User: I want to learn what makes a small binder better against one target, a fimbrial outer membrane usher protein from Salmonella enterica (the chain may be one domain of it). Here are the starting sequences.
Target: RLNDTIAIINAPYLEGAAVQGRPYLRTNAKGYAVFEALTPYRQNFISLDVSESESDVALLGNRKVTVPYRGAVVLVDFETETSKPFYFLARRADCEP
Starting binder, 63 residues: GSVRIYPMNDADFVEIAKDVYETLYGSAEGFSDDTDSIRDLFSEYKDVFADVLLEFLDEKAKQ

The two are predicted to dock like this:
Amino acid sequence: RLNDTIAIINAPYLEGAAVQGRPYLRTNAKGYAVFEALTPYRQNFISLDVSESESDVALLGNRKVTVPYRGAVVLVDFETETSKPFYFLARRADCEP
Amino acid sequence: GSVRIYPMNDADFVEIAKDVYETLYGSAEGFSDDTDSIRDLFSEYKDVFADVLLEFLDEKAKQ
Repeated sequence: RLNDTIAIINAPYLEGAAVQGRPYLRTNAKGYAVFEALTPYRQNFISLDVSESESDVALLGNRKVTVPYRGAVVLVDFETETSKPFYFLARRADCEP
Repeated sequence: GSVRIYPMNDADFVEIAKDVYETLYGSAEGFSDDTDSIRDLFSEYKDVFADVLLEFLDEKAKQ
């Protein structure tokens, strides 16, 4: 009844990325999602699709692989990067030469 | 990017569900630890479970 083998997605602040091709399972505002259908003892490809995401956060690599044992919780960390680097923020304030 | 694998026994998952219940209802009063209640909570509030589970695993990573 409880899911024995699940994935926790962490794609920091990447909101709206679809998990495993499931258009209704998307990362929240913090970039978190739960995927409850890992198959234990087999390769599981875990992917994010950002094509319908309106987030300004970039995804640096969209696929991970894991072979979990039964009862495991798998933390899947994706690398993300803000598209608004520090120098854009400085442009909105008076710059010092 | 990384993939890290953690054990999760039923007692830990019950504690996570209790934390989710507390987040939703403001206290643990009325929380039920029977399997059907926890399964229903997980199915309905996956978004809240994601938040609580990640915090739980972050704490385990610091041990």
Which surface of the target does the binder cover?

Model: Mostly a strand-rich face with a greasy middle and a charged, polar rim. The binder's first strand runs beside target residues V73 to D77, with backbone hydrogen bonds from S2 to D77, R4 to L75 and Y6 to V73. Its helices cover the target's L2, I8, Y32 and V34. Around the edge, binder R4 pairs with target D77, K46 with E36, and D51 with K30, while D47 hydrogen-bonds to N28. All of these structures are computed, and so is every verdict below: "binding" here means a calculated expectation, not a laboratory measurement.

User: Trial 1 is N9S, in the loop after the first strand. Which direction does the predicted affinity for the target move?

Model: Upward, plainly, in the prediction, so N9S is carried forward. Neither N9 nor S9 has a steady contact with the target. Elsewhere, binder F42 now also touches target F35, and K46 touches V34. Those small gains accompany the result, but the contacts don't show how a serine at position 9 would cause them.

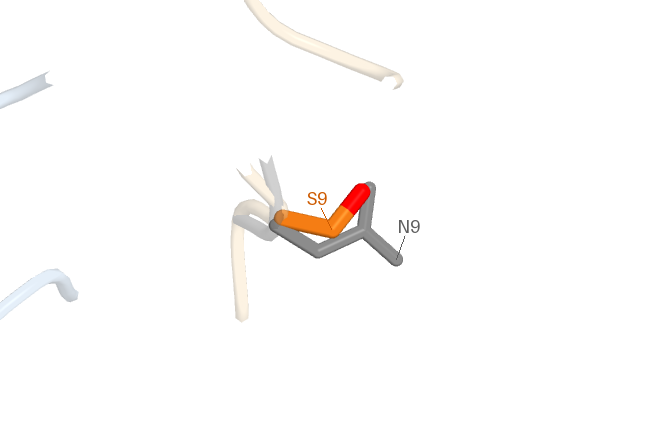
Close-up of N9S, with the old side chain in gray and the new one in orange; no residue of the target, which would be blue, is close enough to be drawn. The close-ups each come from a single predicted structure, whose polar contacts are dashed; the discussion ignores those that don't recur across predictions.

User: Trial 2 combines Y6R in the first strand with L53Y in the third helix. Relative to the best design so far, is this a tighter or a looser binder?

Model: Looser by a wide margin, as predicted, so neither mutation is kept. Before the change, Y6 lies against target L75 and L53 against target I8, both greasy neighbors. The new side chains have no reliably predicted position, so their contacts can't be read. A charged arginine is probably a poor match for L75, but the pair is tested together and the blame can't be divided.

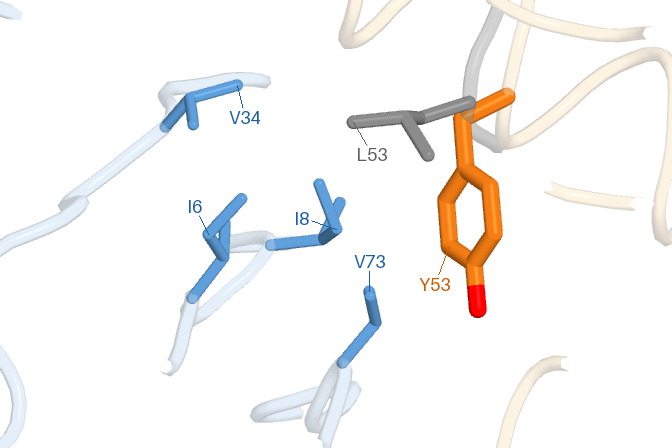
Close-up of L53Y, with target residues I6, I8, V34 and V73.

User: Trial 3 is M8I, in the loop. Does predicted binding survive it intact?

Model: Yes, intact: the prediction is about level with the best design so far, which stays unchanged. M8 rests against target V73, and I8 does the same. One greasy side chain replaces another, which probably explains the small effect. Around it, contacts trade places: binder F13 gains V73, while F42 loses I6, V34 and F35.

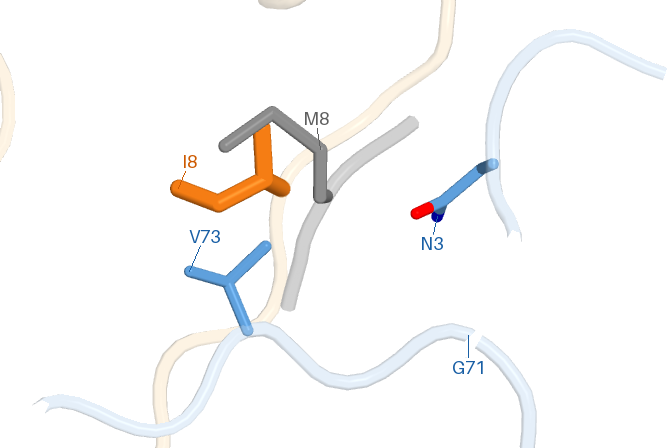
Close-up of M8I, with target residues N3, G71 and V73.

User: Trial 4 pairs G1Q at the start of the chain with F42S in the second helix. What is the predicted consequence for target engagement?

Model: Much weaker engagement, so both mutations are dropped. F42 lies across target I6, V34, F35 and E36; S42 keeps only a hydrogen bond to E36. G1's backbone hydrogen bond to target E79 also disappears, with Q1 resting against K64 instead. Losing a large aromatic side chain from a greasy patch is a likely cost, though this pair can't separate it from the change at position 1.

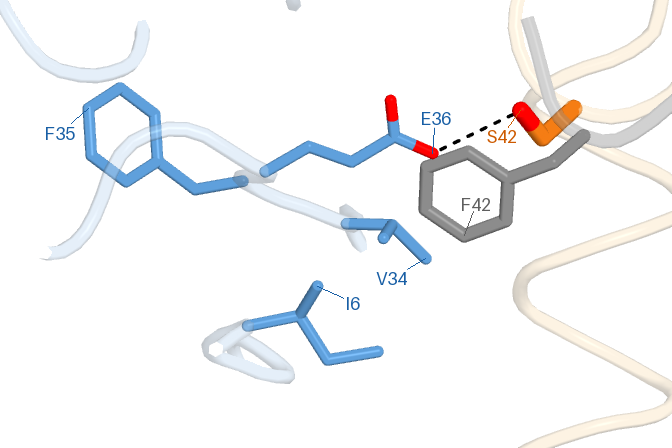
Close-up of F42S, with target residues I6, V34, F35 and E36.

User: Trial 5 is T35L, in the second helix. Would you call the predicted result a stronger or a weaker binder?

Model: Far weaker, in the prediction, and T35 stays. This one is instructive because the local contacts look richer: T35 touches target L2, while L35 touches both R1 and L2. Yet binder F42 loses F35, and K46 and A50 lose V34. Perhaps the bulkier leucine disturbs the neighboring fit, but the contacts alone don't account for so large a drop.

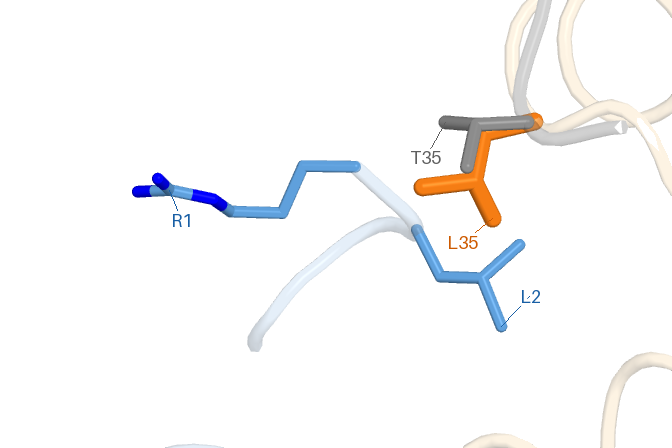
Close-up of T35L, with target residues R1 and L2.

User: Trial 6 puts T35L together with L53I in the third helix. Which direction does the predicted affinity move?

Model: Downward, and far, so the best design so far stands. L35 still touches target L2, and I53 still touches I8, just as the leucine before it does. Binder A50 loses A33 and V34, and F42 loses F35. Since T35L alone already brings a large predicted loss, this trial can't say what L53I contributes.

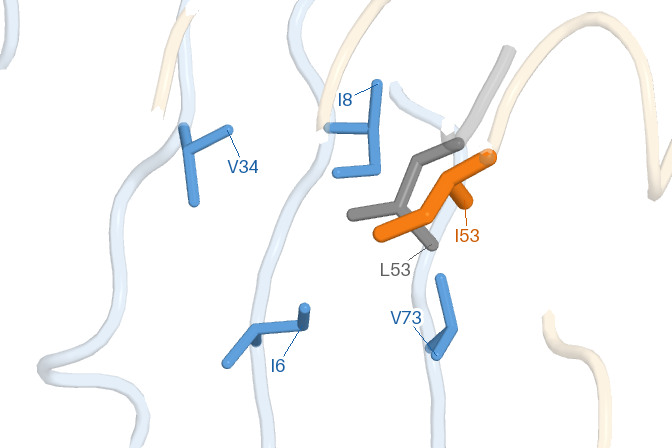
Close-up of L53I, with target residues I6, I8, V34 and V73.

User: Trial 7 joins F42M in the second helix and D47T in the third. Relative to the best design so far, is the variant tighter or looser?

Model: Much looser, by prediction, and neither mutation is adopted. F42 covers target I6, V34, F35 and E36, while D47 hydrogen-bonds to N28. Neither replacement has a dependable modelled position. Methionine is greasy but lacks phenylalanine's aromatic ring, and threonine lacks aspartate's charge; either difference could matter, and the pair doesn't show which does.

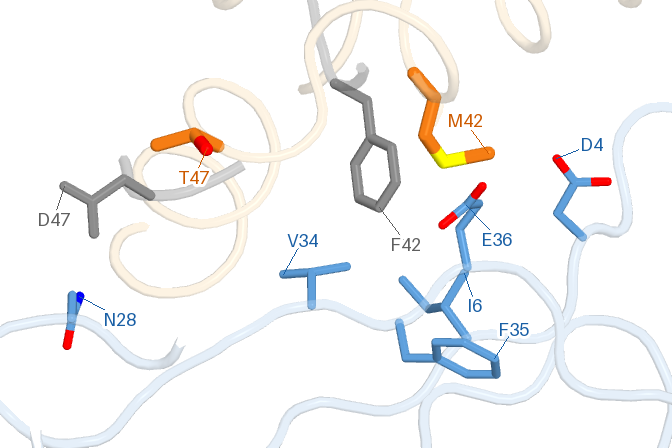
Close-up of F42M and D47T, with target residues D4, I6, N28, V34, F35 and E36.

User: Trial 8 is L53A, alone. Does predicted binding survive it intact?

Model: No, it weakens greatly, so L53 remains. That leucine lies against target I8. Alanine is also nonpolar but much smaller, and its placement against the target is too uncertain to read. The likely reason is lost greasy bulk beside I8. Here, at least, the predicted penalty belongs to position 53 alone.

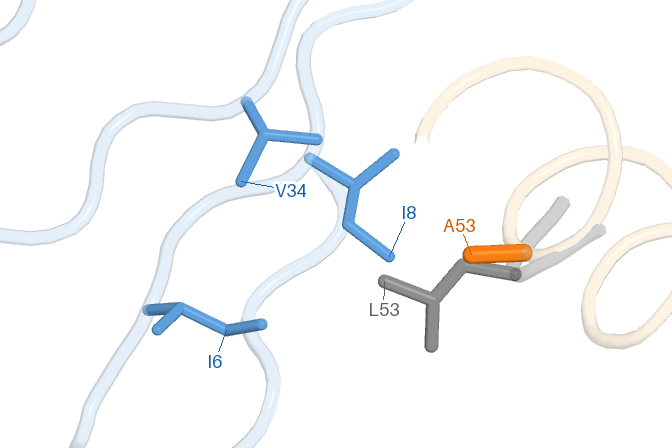
Close-up of L53A, with target residues I6, I8 and V34.

User: Trial 9 is Y6F, in the first strand. What is the predicted consequence for target engagement?

Model: Stronger engagement, by a plain margin, and Y6F joins the best design. F6 keeps what Y6 has: the backbone pairing with target V73 and the contact with L75. What goes is the tyrosine's hydroxyl, for which no hydrogen bond to the target is listed. Shedding an unpaired polar group beside greasy L75 may be the benefit. Binder R4 gives up its contact with L75, evidently without spoiling the prediction.

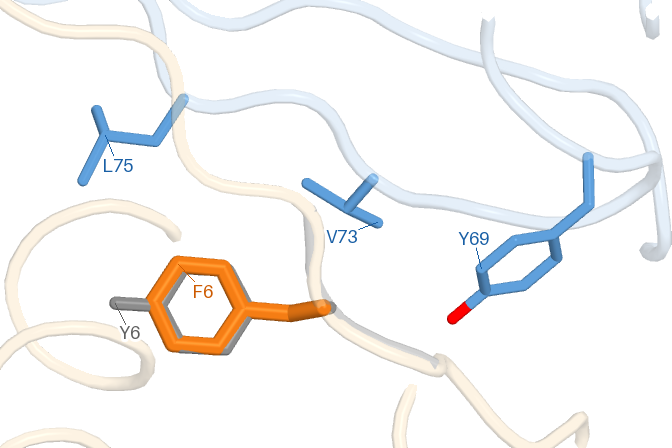
Close-up of Y6F, with target residues Y69, V73 and L75.

User: Trial 10 combines I5M in the first strand with I38V in the second helix. Is the result predicted to be a stronger or a weaker binder?

Model: Weaker, plainly though not drastically, so both isoleucines stay. M5 keeps I5's contacts with target Y69 and V74 and adds P68; V38 still touches L2. The losses lie elsewhere: binder F42 leaves F35, and K46 and A50 leave V34. The contacts don't show which mutation is responsible, or why those more distant ones are lost.

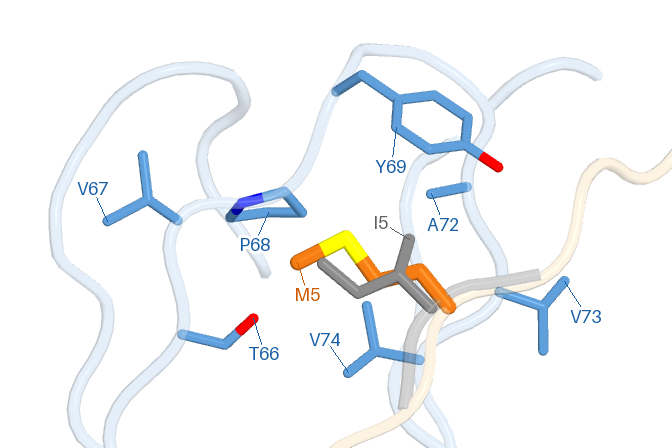
Close-up of I5M, with target residues T66, V67, P68, Y69, A72, V73 and V74.

User: Trial 11 pairs G1D at the start of the chain with D51L in the third helix. Which direction does the predicted affinity move?

Model: Downward, by a large step, and neither mutation is kept. G1 sits lightly near target K64, D77 and E79, and D1 has no steady contact there. D51 hydrogen-bonds to target N28, whereas L51 only grazes K30 and Y32. Leucine can't replace that polar bond, and a negative D1 may be unwelcome near D77 and E79. The two effects remain tangled.

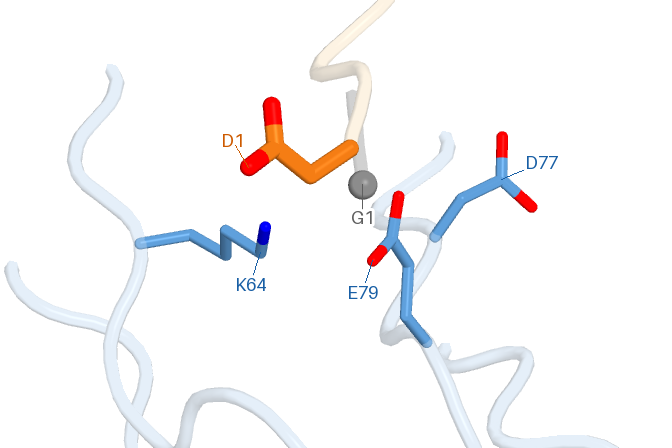
Close-up of G1D, with target residues K64, D77 and E79.

User: Trial 12 is R4W, in the first strand. Relative to the best design so far, is it a tighter or a looser binder by prediction?

Model: Looser, and by a lot, so R4 stays. The arginine forms a salt bridge with target D77, while its backbone pairs with L75. Tryptophan is large and uncharged, so it can't make that salt bridge, which is the probable reason for the drop. The position of W4 is itself too uncertain to list any new contacts.

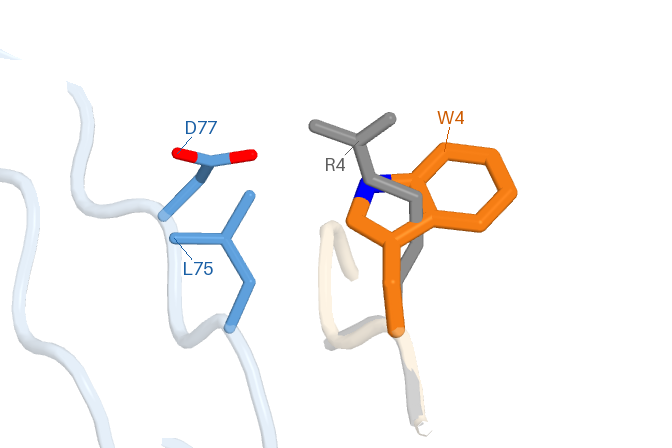
Close-up of R4W, with target residues L75 and D77.

User: Trial 13 combines I5Q in the first strand with L57I in the third helix. Does predicted binding survive them intact?

Model: Yes, and it improves plainly; both mutations are carried forward. Q5 still rests against target Y69 and V74, and its side chain adds hydrogen bonds to the backbone of V67 and Y69. I57 lies against V73 and L75, where L57 has only a light touch. Nearby, binder M8 gains a backbone hydrogen bond to N3, and D10's side chain bonds to N3's backbone. The new polar bonds from Q5 are a plausible help, but the pair shares the credit.

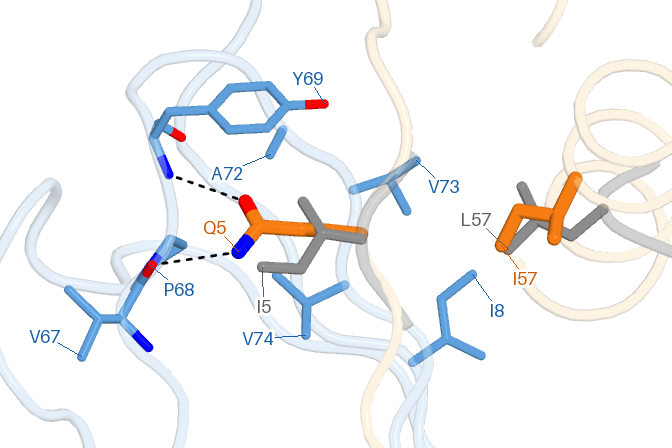
Close-up of I5Q and L57I, with target residues I8, V67, P68, Y69, A72, V73 and V74.

User: Trial 14 returns to M8I on this newer design, with F49R in the third helix. What is the predicted consequence for target engagement?

Model: Much weaker engagement, so both are rejected. R49 gains a salt bridge with target E36 and a contact with V34, where F49 has no steady contact. But M8's backbone hydrogen bonds to N3 and G71 vanish, leaving I8 against V73 only, and G1 loses its bond to E79. Those losses may outweigh the new salt bridge; this trial can't assign them to one mutation.

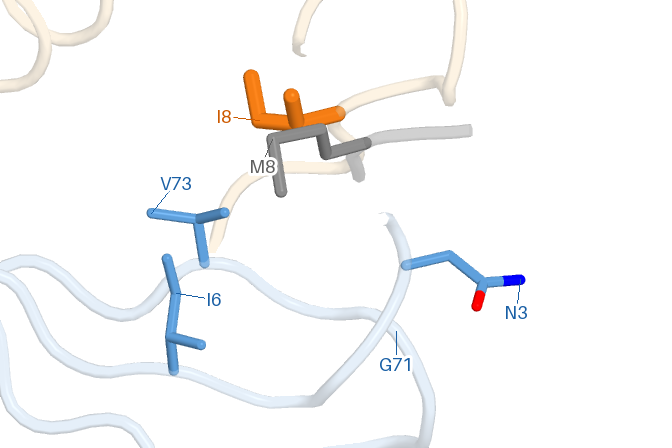
Close-up of M8I, with target residues N3, I6, G71 and V73.

User: Trial 15 joins M8I with D10E in the first helix. Would you call the predicted result a stronger or a weaker binder?

Model: Far weaker, in the prediction, and the best design so far is unchanged. I8 keeps target V73 but again lacks the backbone bonds to N3 and G71. D10's side chain bonds to N3's backbone; E10, with the same charge but a longer chain, rests against L2 instead. Lost hydrogen bonding around N3 is a reasonable suspect, with both mutations implicated.

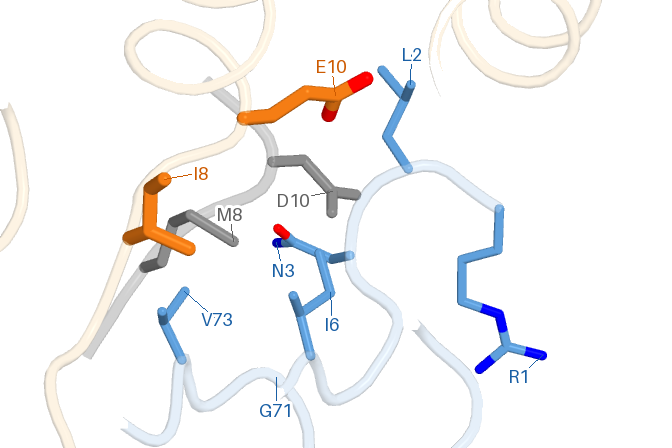
Close-up of M8I and D10E, with target residues R1, L2, N3, I6, G71 and V73.

User: Trial 16 is M8I by itself on the same design. Which direction does the predicted affinity move?

Model: Downward, far, so M8 stays. Alone, the mutation removes the backbone bonds to target N3 and G71, and D10's bond to N3 goes too. In trial 3, M8 has no such bonds to lose and the same swap is neutral. The likely lesson is that a mutation's cost depends on the surrounding design. It also means M8I is enough to account for a large loss in trials 14 and 15, leaving F49R and D10E unjudged.

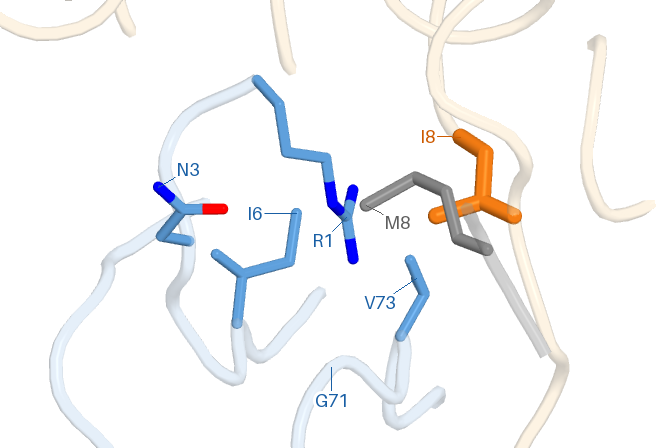
Close-up of M8I, with target residues R1, N3, I6, G71 and V73.

User: Trial 17 is M8E, at the same loop position. Relative to the best design so far, is it tighter or looser by prediction?

Model: Much looser, and M8 is retained. M8 rests against target V73 as well as holding N3 and G71 through its backbone. Glutamate brings a negative charge to a spot beside a greasy valine, a probable mismatch. Its modelled position is too unsure to say which contacts survive.

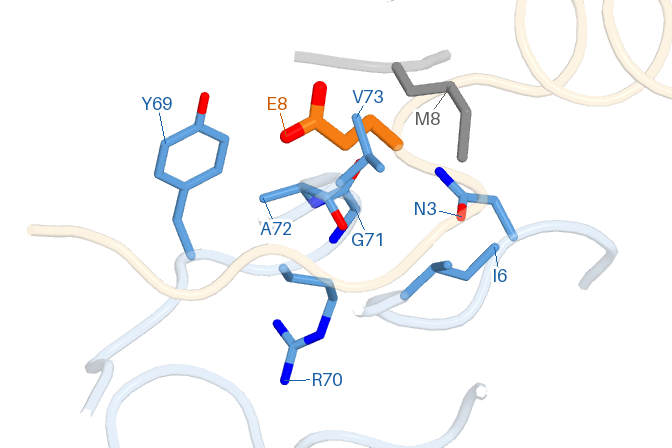
Close-up of M8E, laid onto the earlier design's pose, with target residues N3, I6, Y69, R70, G71, A72 and V73.

User: Trial 18 pairs M8I with F13M in the first helix. Does predicted binding survive them intact?

Model: No, it weakens greatly, and neither is adopted. F13 lies against target L2 and I6; M13 keeps only L2. I8 again lacks the bonds to N3 and G71, and D10 loses N3. The smaller contact at position 13 may add to the damage, but M8I alone already brings a large predicted loss, so F13M's share is unknown.

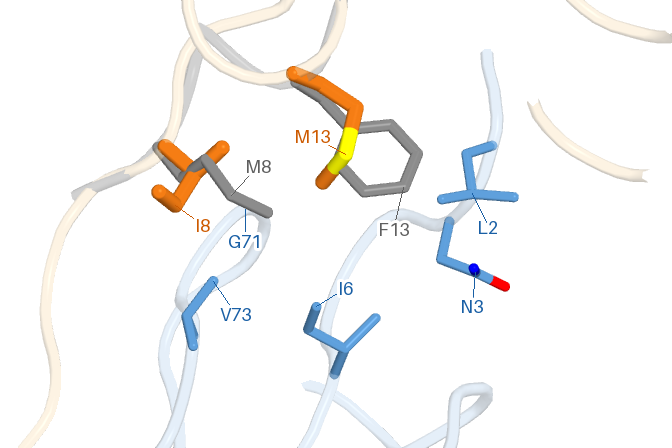
Close-up of M8I and F13M, with target residues L2, N3, I6, G71 and V73.

User: Which design is the overall best, and how does it compare with the start?

Model: It is the one from trial 13, carrying N9S, Y6F, I5Q and L57I, and it is predicted to bind far better than the start.
Best design: GSVRQFPMSDADFVEIAKDVYETLYGSAEGFSDDTDSIRDLFSEYKDVFADVLLEFIDEKAKQ

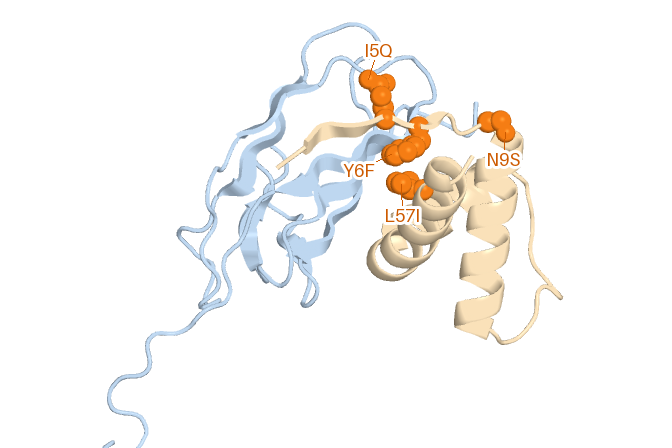
The whole final complex, with the target in pale blue, the binder in pale orange and the side chains that differ from the start as orange spheres.

User: So what does this target want from a binder?

Model: The predictions favor a first strand that pairs with the target's V73 to D77 and has side chains suited to each neighbor. Position 4 wants arginine, for D77. Position 6 favors phenylalanine over tyrosine beside L75. Position 5 seems to suit glutamine, which can bond to the backbone of V67 and Y69, though its benefit is shared with I57.

In the loop, keep M8: it covers V73 while its backbone holds N3 and G71. Serine at position 9 is favored, for reasons the contacts don't reveal.

On the helices, keep L53 against I8, since alanine alone is costly, and T35 near L2, since leucine is costly despite touching more. F42, over I6, V34 and F35, looks like an aromatic anchor, and D47 and D51 look useful near N28 and K30, but those positions are only tested in pairs.

Avoid placing charge against the greasy V73, trimming bulk beside I8, or giving up the salt bridge to D77. And don't judge a mutation by contact count alone: T35L gains a neighbor and still fares far worse, while M8I goes from neutral to costly as the design around it changes.